The target is a DUF3293 domain-containing protein from Solimonas.

Target sequence: MTNGDTLETAYRLARYRIELPSGAFERRIGAVDPAHDDALRAAGCRRHWTLISACNPGSVALPAADNDARHAALQRELDARAWAYADSLADADDGSWPERGYCVFDADLHDIAALAQAFGQSALVHGQLGDAPQLIWTPGPKTDR

Starting minibinder sequence: SDEEKLAIVRAMLDVVNEQLSAILREKVALYERLHEVEQGKGSGLSEEERERIIEEIEEEIEEYSEQAAPLYEIKRFLLAIERELEERIAQ

Modelled complex:
């Protein structure tokens, strides 16, 4: 069993909680949710949304203070791009392995993938309004010379 | 032609994206340095000295943000042109 297969399984089975003004929603990879789509539209999302986290780069657990600092740094970069976003949380069904993040509205996928790569993240969750969200892999940054 | 114009716009976007990527890399390194100083790494620093170093790092981050701002404006403009050209070609 490869480390990559275990990581993919964990991402696909994770709970993705998103905090919107109208309430909190739980999303799952591959599942449509018209109520959540309506809430996203009401919050200002027009076409698609992306879940991004800075926590636990390379899927290696860090202390809470380290992840808090990374979460704040990611927020600063979202603000710099003038993207709208809501708070998010990913965890396992039993609540283990929580990772804070953001649900970012209408961000260009190339741009948010580059941002995820810079923070050492392997994957994003991406959903078109009306569709089931999917896992998008973001390979590590290329080696610069 | 619209196809030739699109190729030029995409080449310009590539250059802007490379510049933004370089800036982002520098900012991430500064965020990591900031956190290390905030944690007290470099023990022996007074509270005043730590605060001064934090302020210097924050100023450096802001300088990079100021460099990036016009590039995001240029990128937004180029993306709008790219979209218009793609629509005309696809018509």
């Amino acid at each position: 069993m490869t480390n990559g297969d275990t990581l993919e399984t964990a991402y696909r089975l994770a709970r993705y909680r998103i905090e919107l003004p109208s309430g909190a929603f739980e999303r799952r990879i591959g599942a449509v949710d018209p109520a959540h789509d309506d809430a996203l539209r009401a919050a200002g999302c027009r076409r698609h949304w992306t879940l991004i986290s800075a926590c636990n780069p390379g899927s290696v657990a860090l202390p809470a203070a380290d992840n808090d600092a990374r979460h704040a740094a990611l927020q600063r970069e979202l603000d710099a791009r003038a993207w709208a976003y809501a708070d998010s949380l990913a965890d396992a069904d039993d609540g283990s392995w929580p990772e804070r993040g953001y649900c970012v509205f209408d961000a260009d996928l190339h741009d948010i993938a580059a941002l995820a790569q810079a923070f050492g993240q392997s994957a994003l969750v991406h959903g078109q309004l009306g569709d089931a969200p999917q896992l998008i892999w973001t390979p590590g940054p290329k080696t610069d010379r | 032609s619209d196809e030739e114009k699109l190729a030029i716009v995409r080449a310009m976007l590539d250059v802007v994206n490379e510049q933004l990527s370089a800036i982002l890399r520098e900012k991430v390194a500064l965020y990591e340095r900031l956190h290390e100083v905030e944690q007290g790494k470099g023990s022996g620093l007074s509270e005043e000295e730590r605060e001064r170093i934090i302020e210097e790092i924050e100023e450096e981050i802001e300088e990079y943000s100021e460099q990036a701002a016009p590039l995001y404006e240029i990128k937004r403009f180029l993306l709008a042109i790219e979209r218009e050209l793609e629509e005309r070609i696809a018509q």

Nothing here is measured: every structure and every effect on binding is a computed prediction.

We begin with S65Q, in the binder's second helix, where Ser65 makes no lasting contact with the target. Predicted binding is stronger. Gln65 rests against the target's Ala80, so the longer side chain probably spans a gap that serine leaves open. We carry it into the parent sequence, the best design so far, on which each new edit is made.

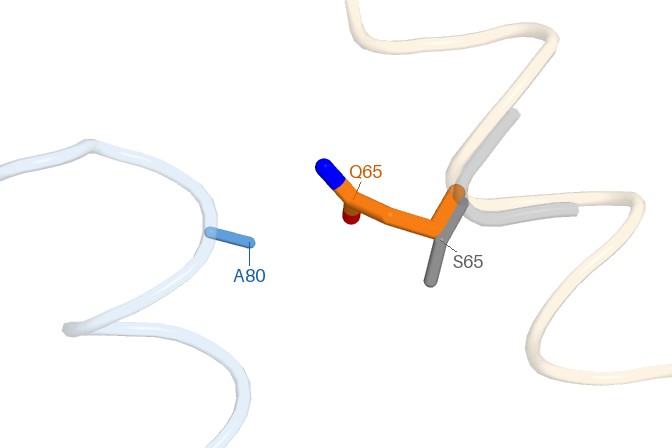
S65Q is shown near the target's Ala80, with the old side chain in gray, the new one in orange and target residues in blue. Only one of the repeated predictions is pictured each time, with dashes for its possible hydrogen bonds; the description keeps to bonds found in a majority of the models.

Next comes K27Q, in the binder's first helix. Lys27 lies against the target's Glu77 and forms a salt bridge with it. The edit is predicted to weaken binding greatly, and no reliable bound arrangement emerges. Glutamine can form hydrogen bonds but has no charge, which suggests that Glu77 needs a positive partner here. Lysine stays.

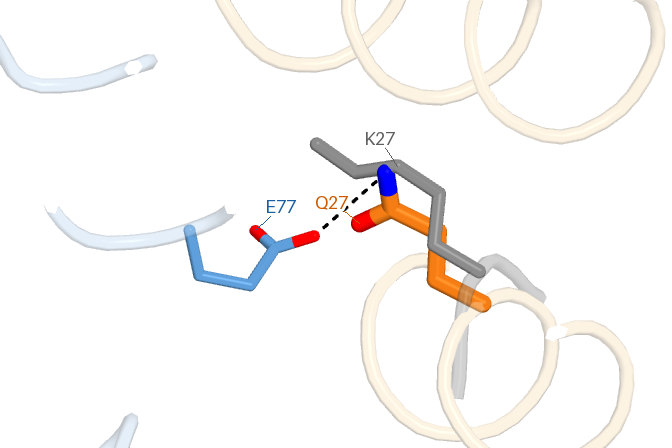
A close-up shows K27Q with the target's Glu77.

Further along that helix, E32T replaces a glutamate that only grazes the target's Arg70. Predicted binding is much weaker, and we keep Glu32. Thr32 has no persistent contact with the target, but losing so marginal a touch hardly explains the result. Threonine's poorer fit to helices, or a lost longer-range attraction to Arg70, may contribute.

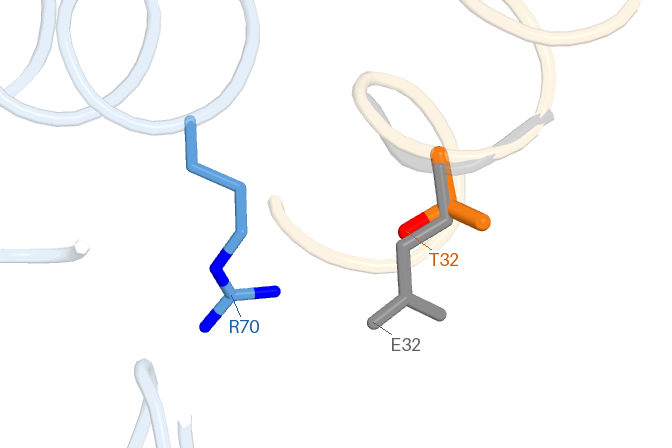
Here is E32T beside the target's Arg70.

The next step is H35L. In the first helix, the binder's His35 hydrogen-bonds to the target's Asp66 and sits against both Asp66 and Ala69. Predicted binding is essentially unchanged. Leu35 still touches Asp66, without the hydrogen bond or the Ala69 contact, so those interactions seem to add little that leucine cannot make up. The parent sequence retains histidine.

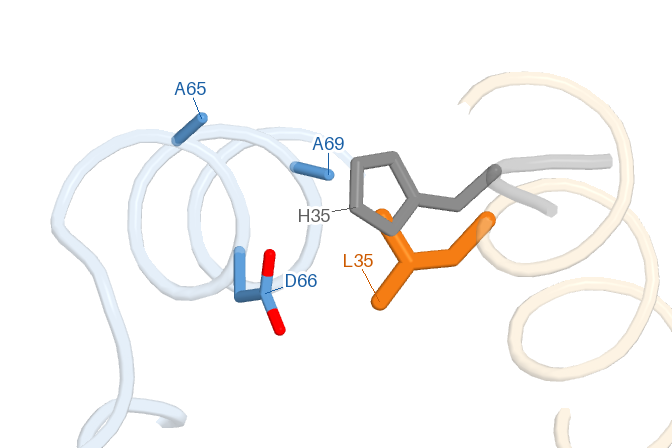
H35L appears with the target's Ala65, Asp66 and Ala69.

In the second helix we try Y72H, where the binder's Tyr72 leans on the target's Arg81 and hydrogen-bonds to it. This is predicted to stabilize the complex. His72 keeps the packing and gives up the hydrogen bond, while the binder's own Arg76 gains one to the backbone of the target's Arg81. Perhaps the smaller ring lets this part of the helix settle more favorably. His72 joins Gln65 in the parent sequence.

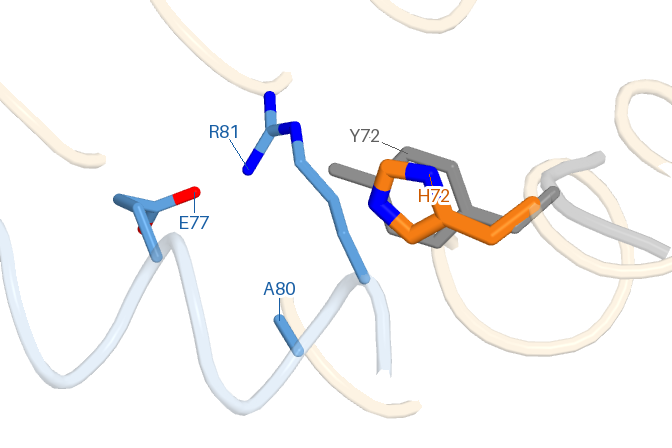
This view shows Y72H with the target's Glu77, Ala80 and Arg81.

Now consider Y31F, in the first helix. The binder's Tyr31 lies across the target's Ala73, Arg76 and Glu77, and hydrogen-bonds to Glu77. The edit is predicted to destabilize the complex severely, leaving its geometry uncertain. Phenylalanine lacks only the hydroxyl, so the likely cost is the bond to Glu77: a ring alone offers a carboxylate no good partner. We stay with tyrosine.

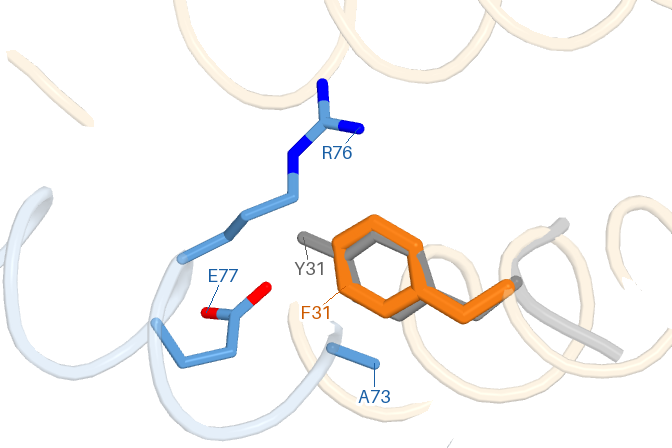
Y31F is drawn with the target's Ala73, Arg76 and Glu77.

One turn earlier, V28W changes a binder valine that meets the target's Phe119. Predicted binding is far weaker. Trp28 still reaches Phe119, but the binder's Leu24 loses the target's Leu115 and Ala118, and its Lys27 no longer packs against Glu77. The bulky ring probably props the helices apart, at the expense of its neighbors. Valine remains.

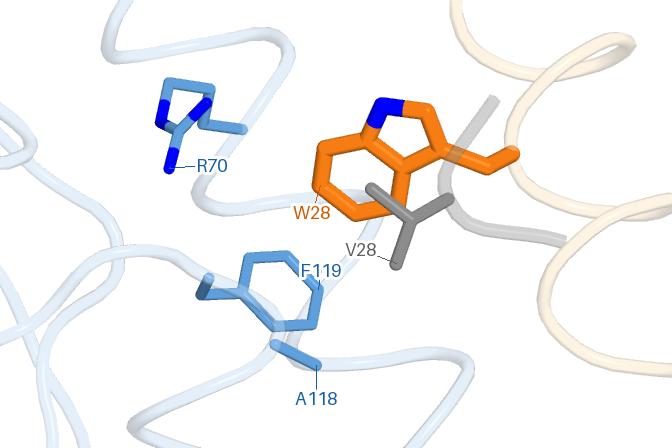
V28W is seen with the target's Arg70, Ala118 and Phe119.

K75E reverses a charge in the binder's second helix, where Lys75 touches the target's Asp111 and forms a salt bridge with it. Predicted binding barely moves. Glu75 now sits near the like-charged Asp111, and the binder's Lys27 and Glu82 approach like charges on the target, Arg81 and Asp108 respectively. The binder's Gln65 leaves Ala80, while its Arg83 comes to rest on the target's Arg47. These mostly unfavorable shifts do not explain the neutral result, though the salt bridge appears dispensable in this setting. We keep Lys75.

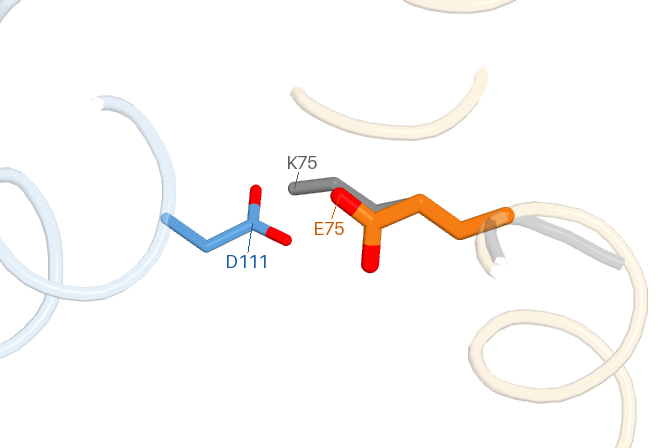
The close-up shows K75E with the target's Asp111.

A turn further on is L79F. The binder's Leu79 rests against Asp108, in a loop of the target. This edit is predicted to weaken binding, and is not kept. Phe79 touches both Asp108 and the target's Asp111, but more contact need not help: a large nonpolar ring may screen these carboxylates from water while offering little in return.

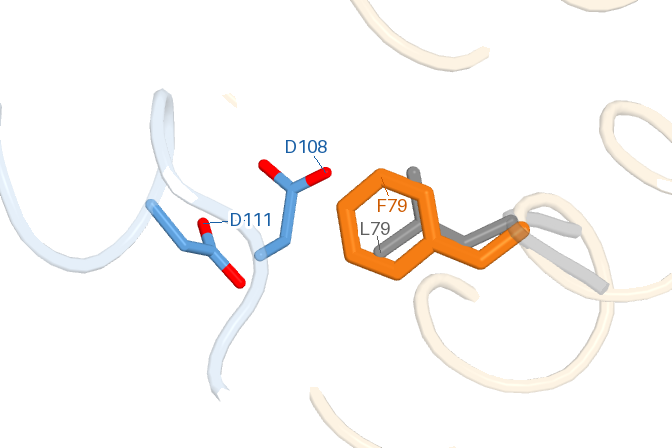
L79F is shown alongside the target's Asp108 and Asp111.

We return to the first helix for L24F. The binder's Leu24 nestles among the target's Glu77, Leu115 and Ala118. The complex is predicted to be much less stable, and the variant cannot be placed on the target with confidence. Phenylalanine is also hydrophobic, so the likely problem is shape, with a broad, rigid ring in a space that suits leucine. Leu24 stays.

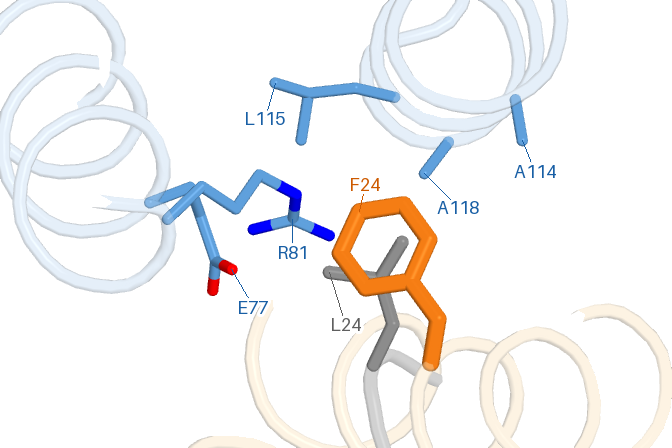
Around L24F are the target's Glu77, Arg81, Ala114, Leu115 and Ala118.

With Y31I, we again replace the binder tyrosine that covers the target's Ala73, Arg76 and Glu77 and hydrogen-bonds to the last of these. Predicted binding is far weaker, with no dependable binding mode. Isoleucine supplies neither the flat ring nor the hydroxyl, so it probably loses both reach and polar pairing. The parent sequence is unchanged.

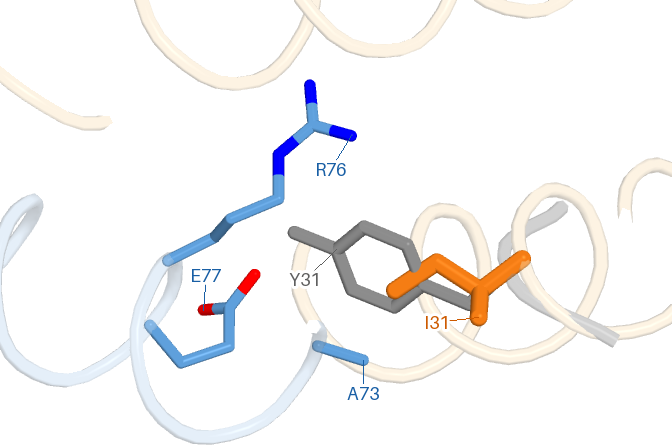
The Y31I variant is laid onto the earlier design's pose, with the target's Ala73, Arg76 and Glu77.

Y31W puts a larger aromatic group in place of that tyrosine and its contacts with Ala73, Arg76 and Glu77. It is predicted to destabilize the complex greatly, and the bound arrangement is again unresolved. Tryptophan can donate a hydrogen bond, but from a different point on a wider ring system, which may be hard to accommodate. We keep Tyr31.

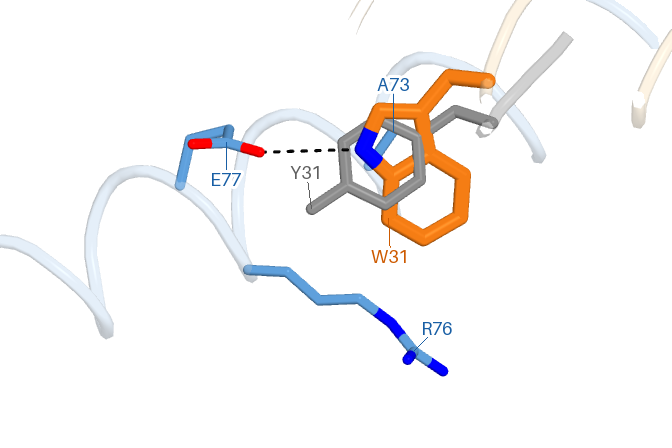
Y31W is pictured with the target's Ala73, Arg76 and Glu77.

In the next step, L24V shortens the binder leucine that touches the target's Glu77, Leu115 and Ala118. Predicted binding is much weaker. Val24 keeps Glu77 and Ala118 but no longer reaches Leu115, and a new contact between the binder's Val28 and Ala118 evidently does not compensate. Together with the phenylalanine result, this suggests a close fit to leucine's size and shape, and leucine remains.

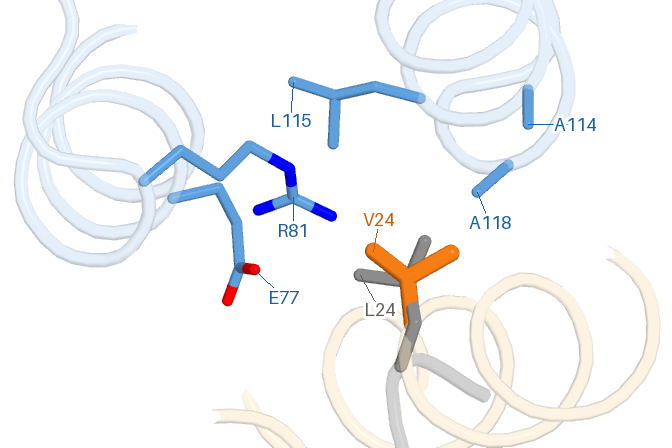
This close-up places L24V among the target's Glu77, Arg81, Ala114, Leu115 and Ala118.

Earlier in the first helix, N17R replaces a binder asparagine that has no regular contact with the target. The edit is predicted to strengthen binding. Arg17 forms salt bridges with the target's Asp108 and Asp111, and both packs against and hydrogen-bonds to its His110. A long, positive side chain seems well matched to this acidic patch, enough to outweigh the binder's Lys75 now lying near the target's Arg81. Arg17 enters the parent sequence, alongside Gln65 and His72.

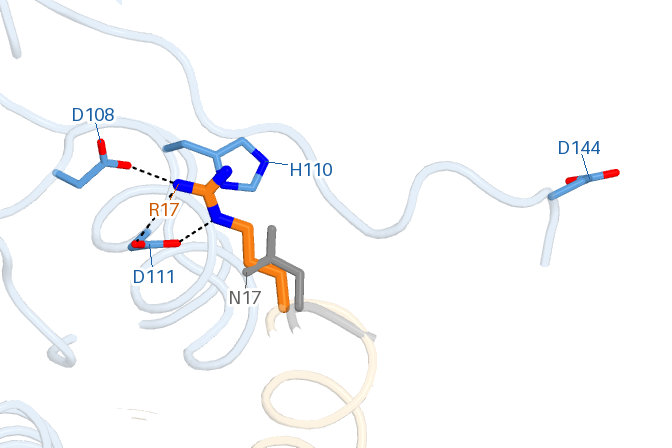
N17R is drawn with the target's Asp108, His110, Asp111 and Asp144.

On this new parent sequence we repeat Y31W, with the binder's Tyr31 still lying on the target's Ala73, Arg76 and Glu77 and hydrogen-bonding to Glu77. Predicted binding is weaker, though the penalty is smaller than before. Trp31 touches Ala73 and Arg76 and hydrogen-bonds to Glu77, but does not pack against it. The binder's Glu58 loses its salt bridge to the target's Arg76, and its Lys27 nears the target's Arg81. Arg17 may help hold the complex together, yet the wider ring still seems to disturb its surroundings, so tyrosine stays.

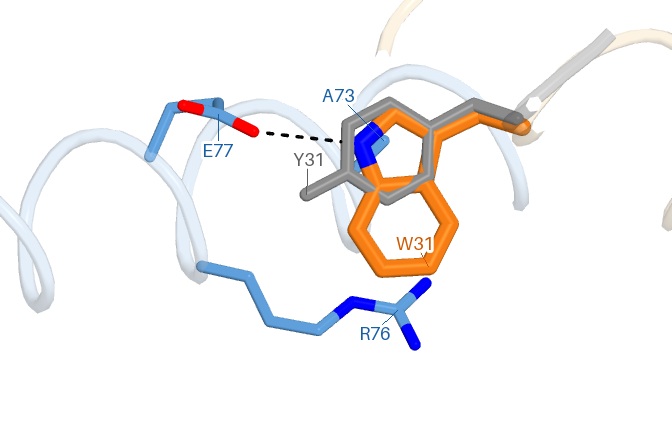
Y31W, in the design carrying Arg17, appears with the target's Ala73, Arg76 and Glu77.

Y31D swaps the same tyrosine, with its packing and its bond to Glu77, for a short acid. This is predicted to destabilize the complex. Asp31 touches the target's Ala73 and forms a salt bridge with its Arg76, but also sits near the negative Glu77. The binder's Glu58 loses its own bridge to that arginine, and Lys27 stops packing on Glu77. We have probably just traded one salt bridge for another while adding repulsion and losing the ring. We keep Tyr31.

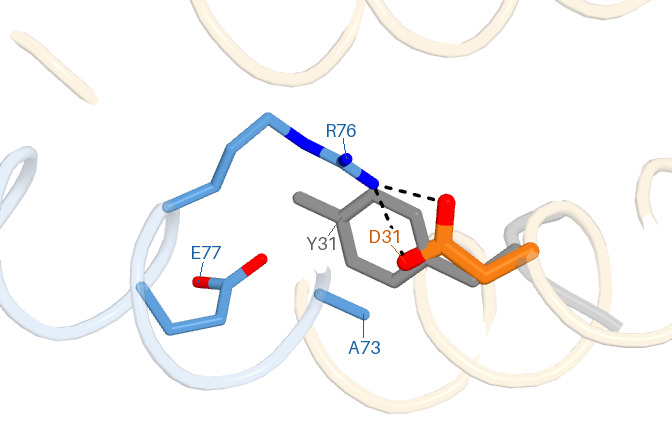
Here Y31D is shown with the target's Ala73, Arg76 and Glu77.

Late in the second helix, R83F replaces a binder arginine lying close to another positive charge, Arg47 in a target loop. Predicted binding is about the same. Phe83 removes the like-charge pairing and lies against Arg47, but both interactions may be too peripheral to matter. The parent sequence keeps Arg83.

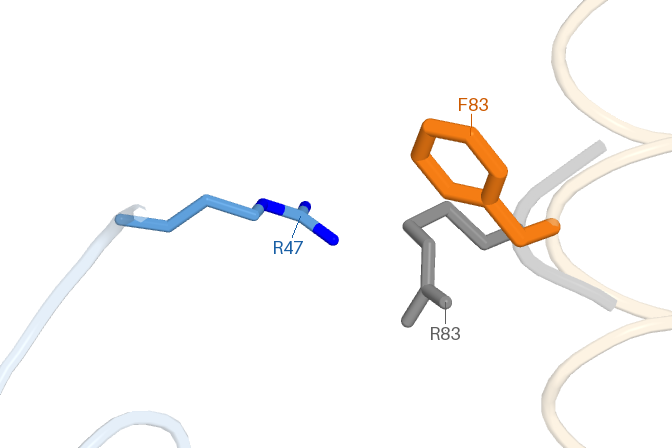
R83F is seen next to the target's Arg47.

L79E puts a charge where the binder's Leu79 meets the target's Asp108. Here predicted binding is weaker. Glu79 lies near both Asp108 and Asp111, and repulsion likely outweighs any relief from the binder's Lys75 no longer being close to the target's Arg81. This acidic patch appears to accept leucine more readily than either an aromatic ring or another acid, so Leu79 stays.

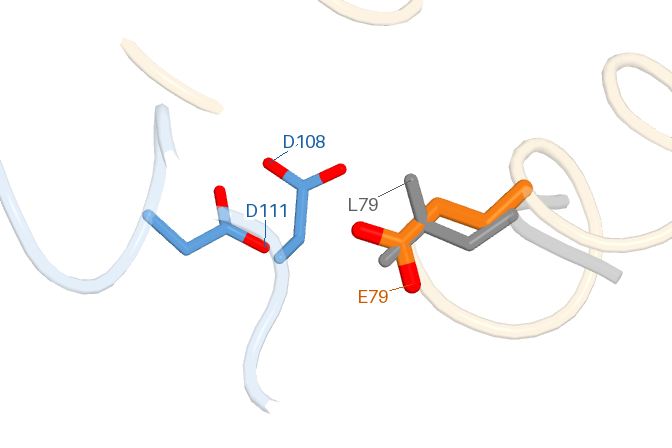
L79E is displayed with the target's Asp108 and Asp111.

V28I adds a single carbon to the first-helix valine that touches the target's Phe119. There is no appreciable change in predicted binding. Ile28 keeps that contact and also reaches the target's Ala118. The site seems to have room for a little extra bulk, though not for tryptophan, and we retain valine.

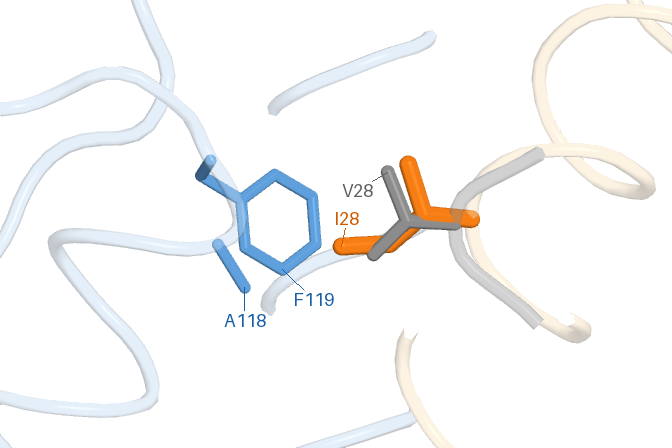
V28I is shown with the target's Ala118 and Phe119.

The best design overall carries S65Q, Y72H and N17R. Its predicted binding is much stronger than that of the starting design, and its interface is modelled with confidence.

Final sequence: SDEEKLAIVRAMLDVVREQLSAILREKVALYERLHEVEQGKGSGLSEEERERIIEEIEEEIEEYQEQAAPLHEIKRFLLAIERELEERIAQ

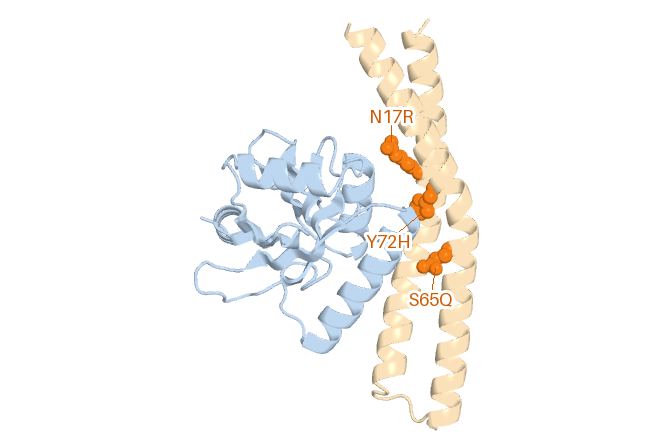
The whole final complex is shown with the target in pale blue, the binder in pale orange and the side chains that differ from the start as orange spheres.

So what does this target want? The predictions favor a closely fitted core on the binder's first helix. That means leucine at 24 against the target's Leu115 and Ala118, valine or isoleucine at 28 against Phe119, and both a positive lysine at 27 and tyrosine's ring and hydroxyl at 31 to engage Glu77. They also favor keeping Glu32, for reasons the contacts leave unclear.

Around that core, they favor arginine at binder position 17, reaching the target's Asp108, His110 and Asp111. On the second helix they prefer histidine to tyrosine at 72, beside the target's Arg81, and leucine at 79. Glutamine is preferred to serine at 65, although its contact with Ala80 is not evident in the final complex. The binder's Glu58 and Arg76 make polar links to the target's Arg76 and Arg81 respectively, but neither is tested directly. Binder positions 35, 75 and 83 tolerate the replacements tried.

The predictions argue against large rings at binder positions 24, 28 and 79, shortening Leu24, neutralizing Lys27, and every tested substitute for Tyr31. They also disfavor acids at 31 and 79, where the target already presents carboxylates of its own.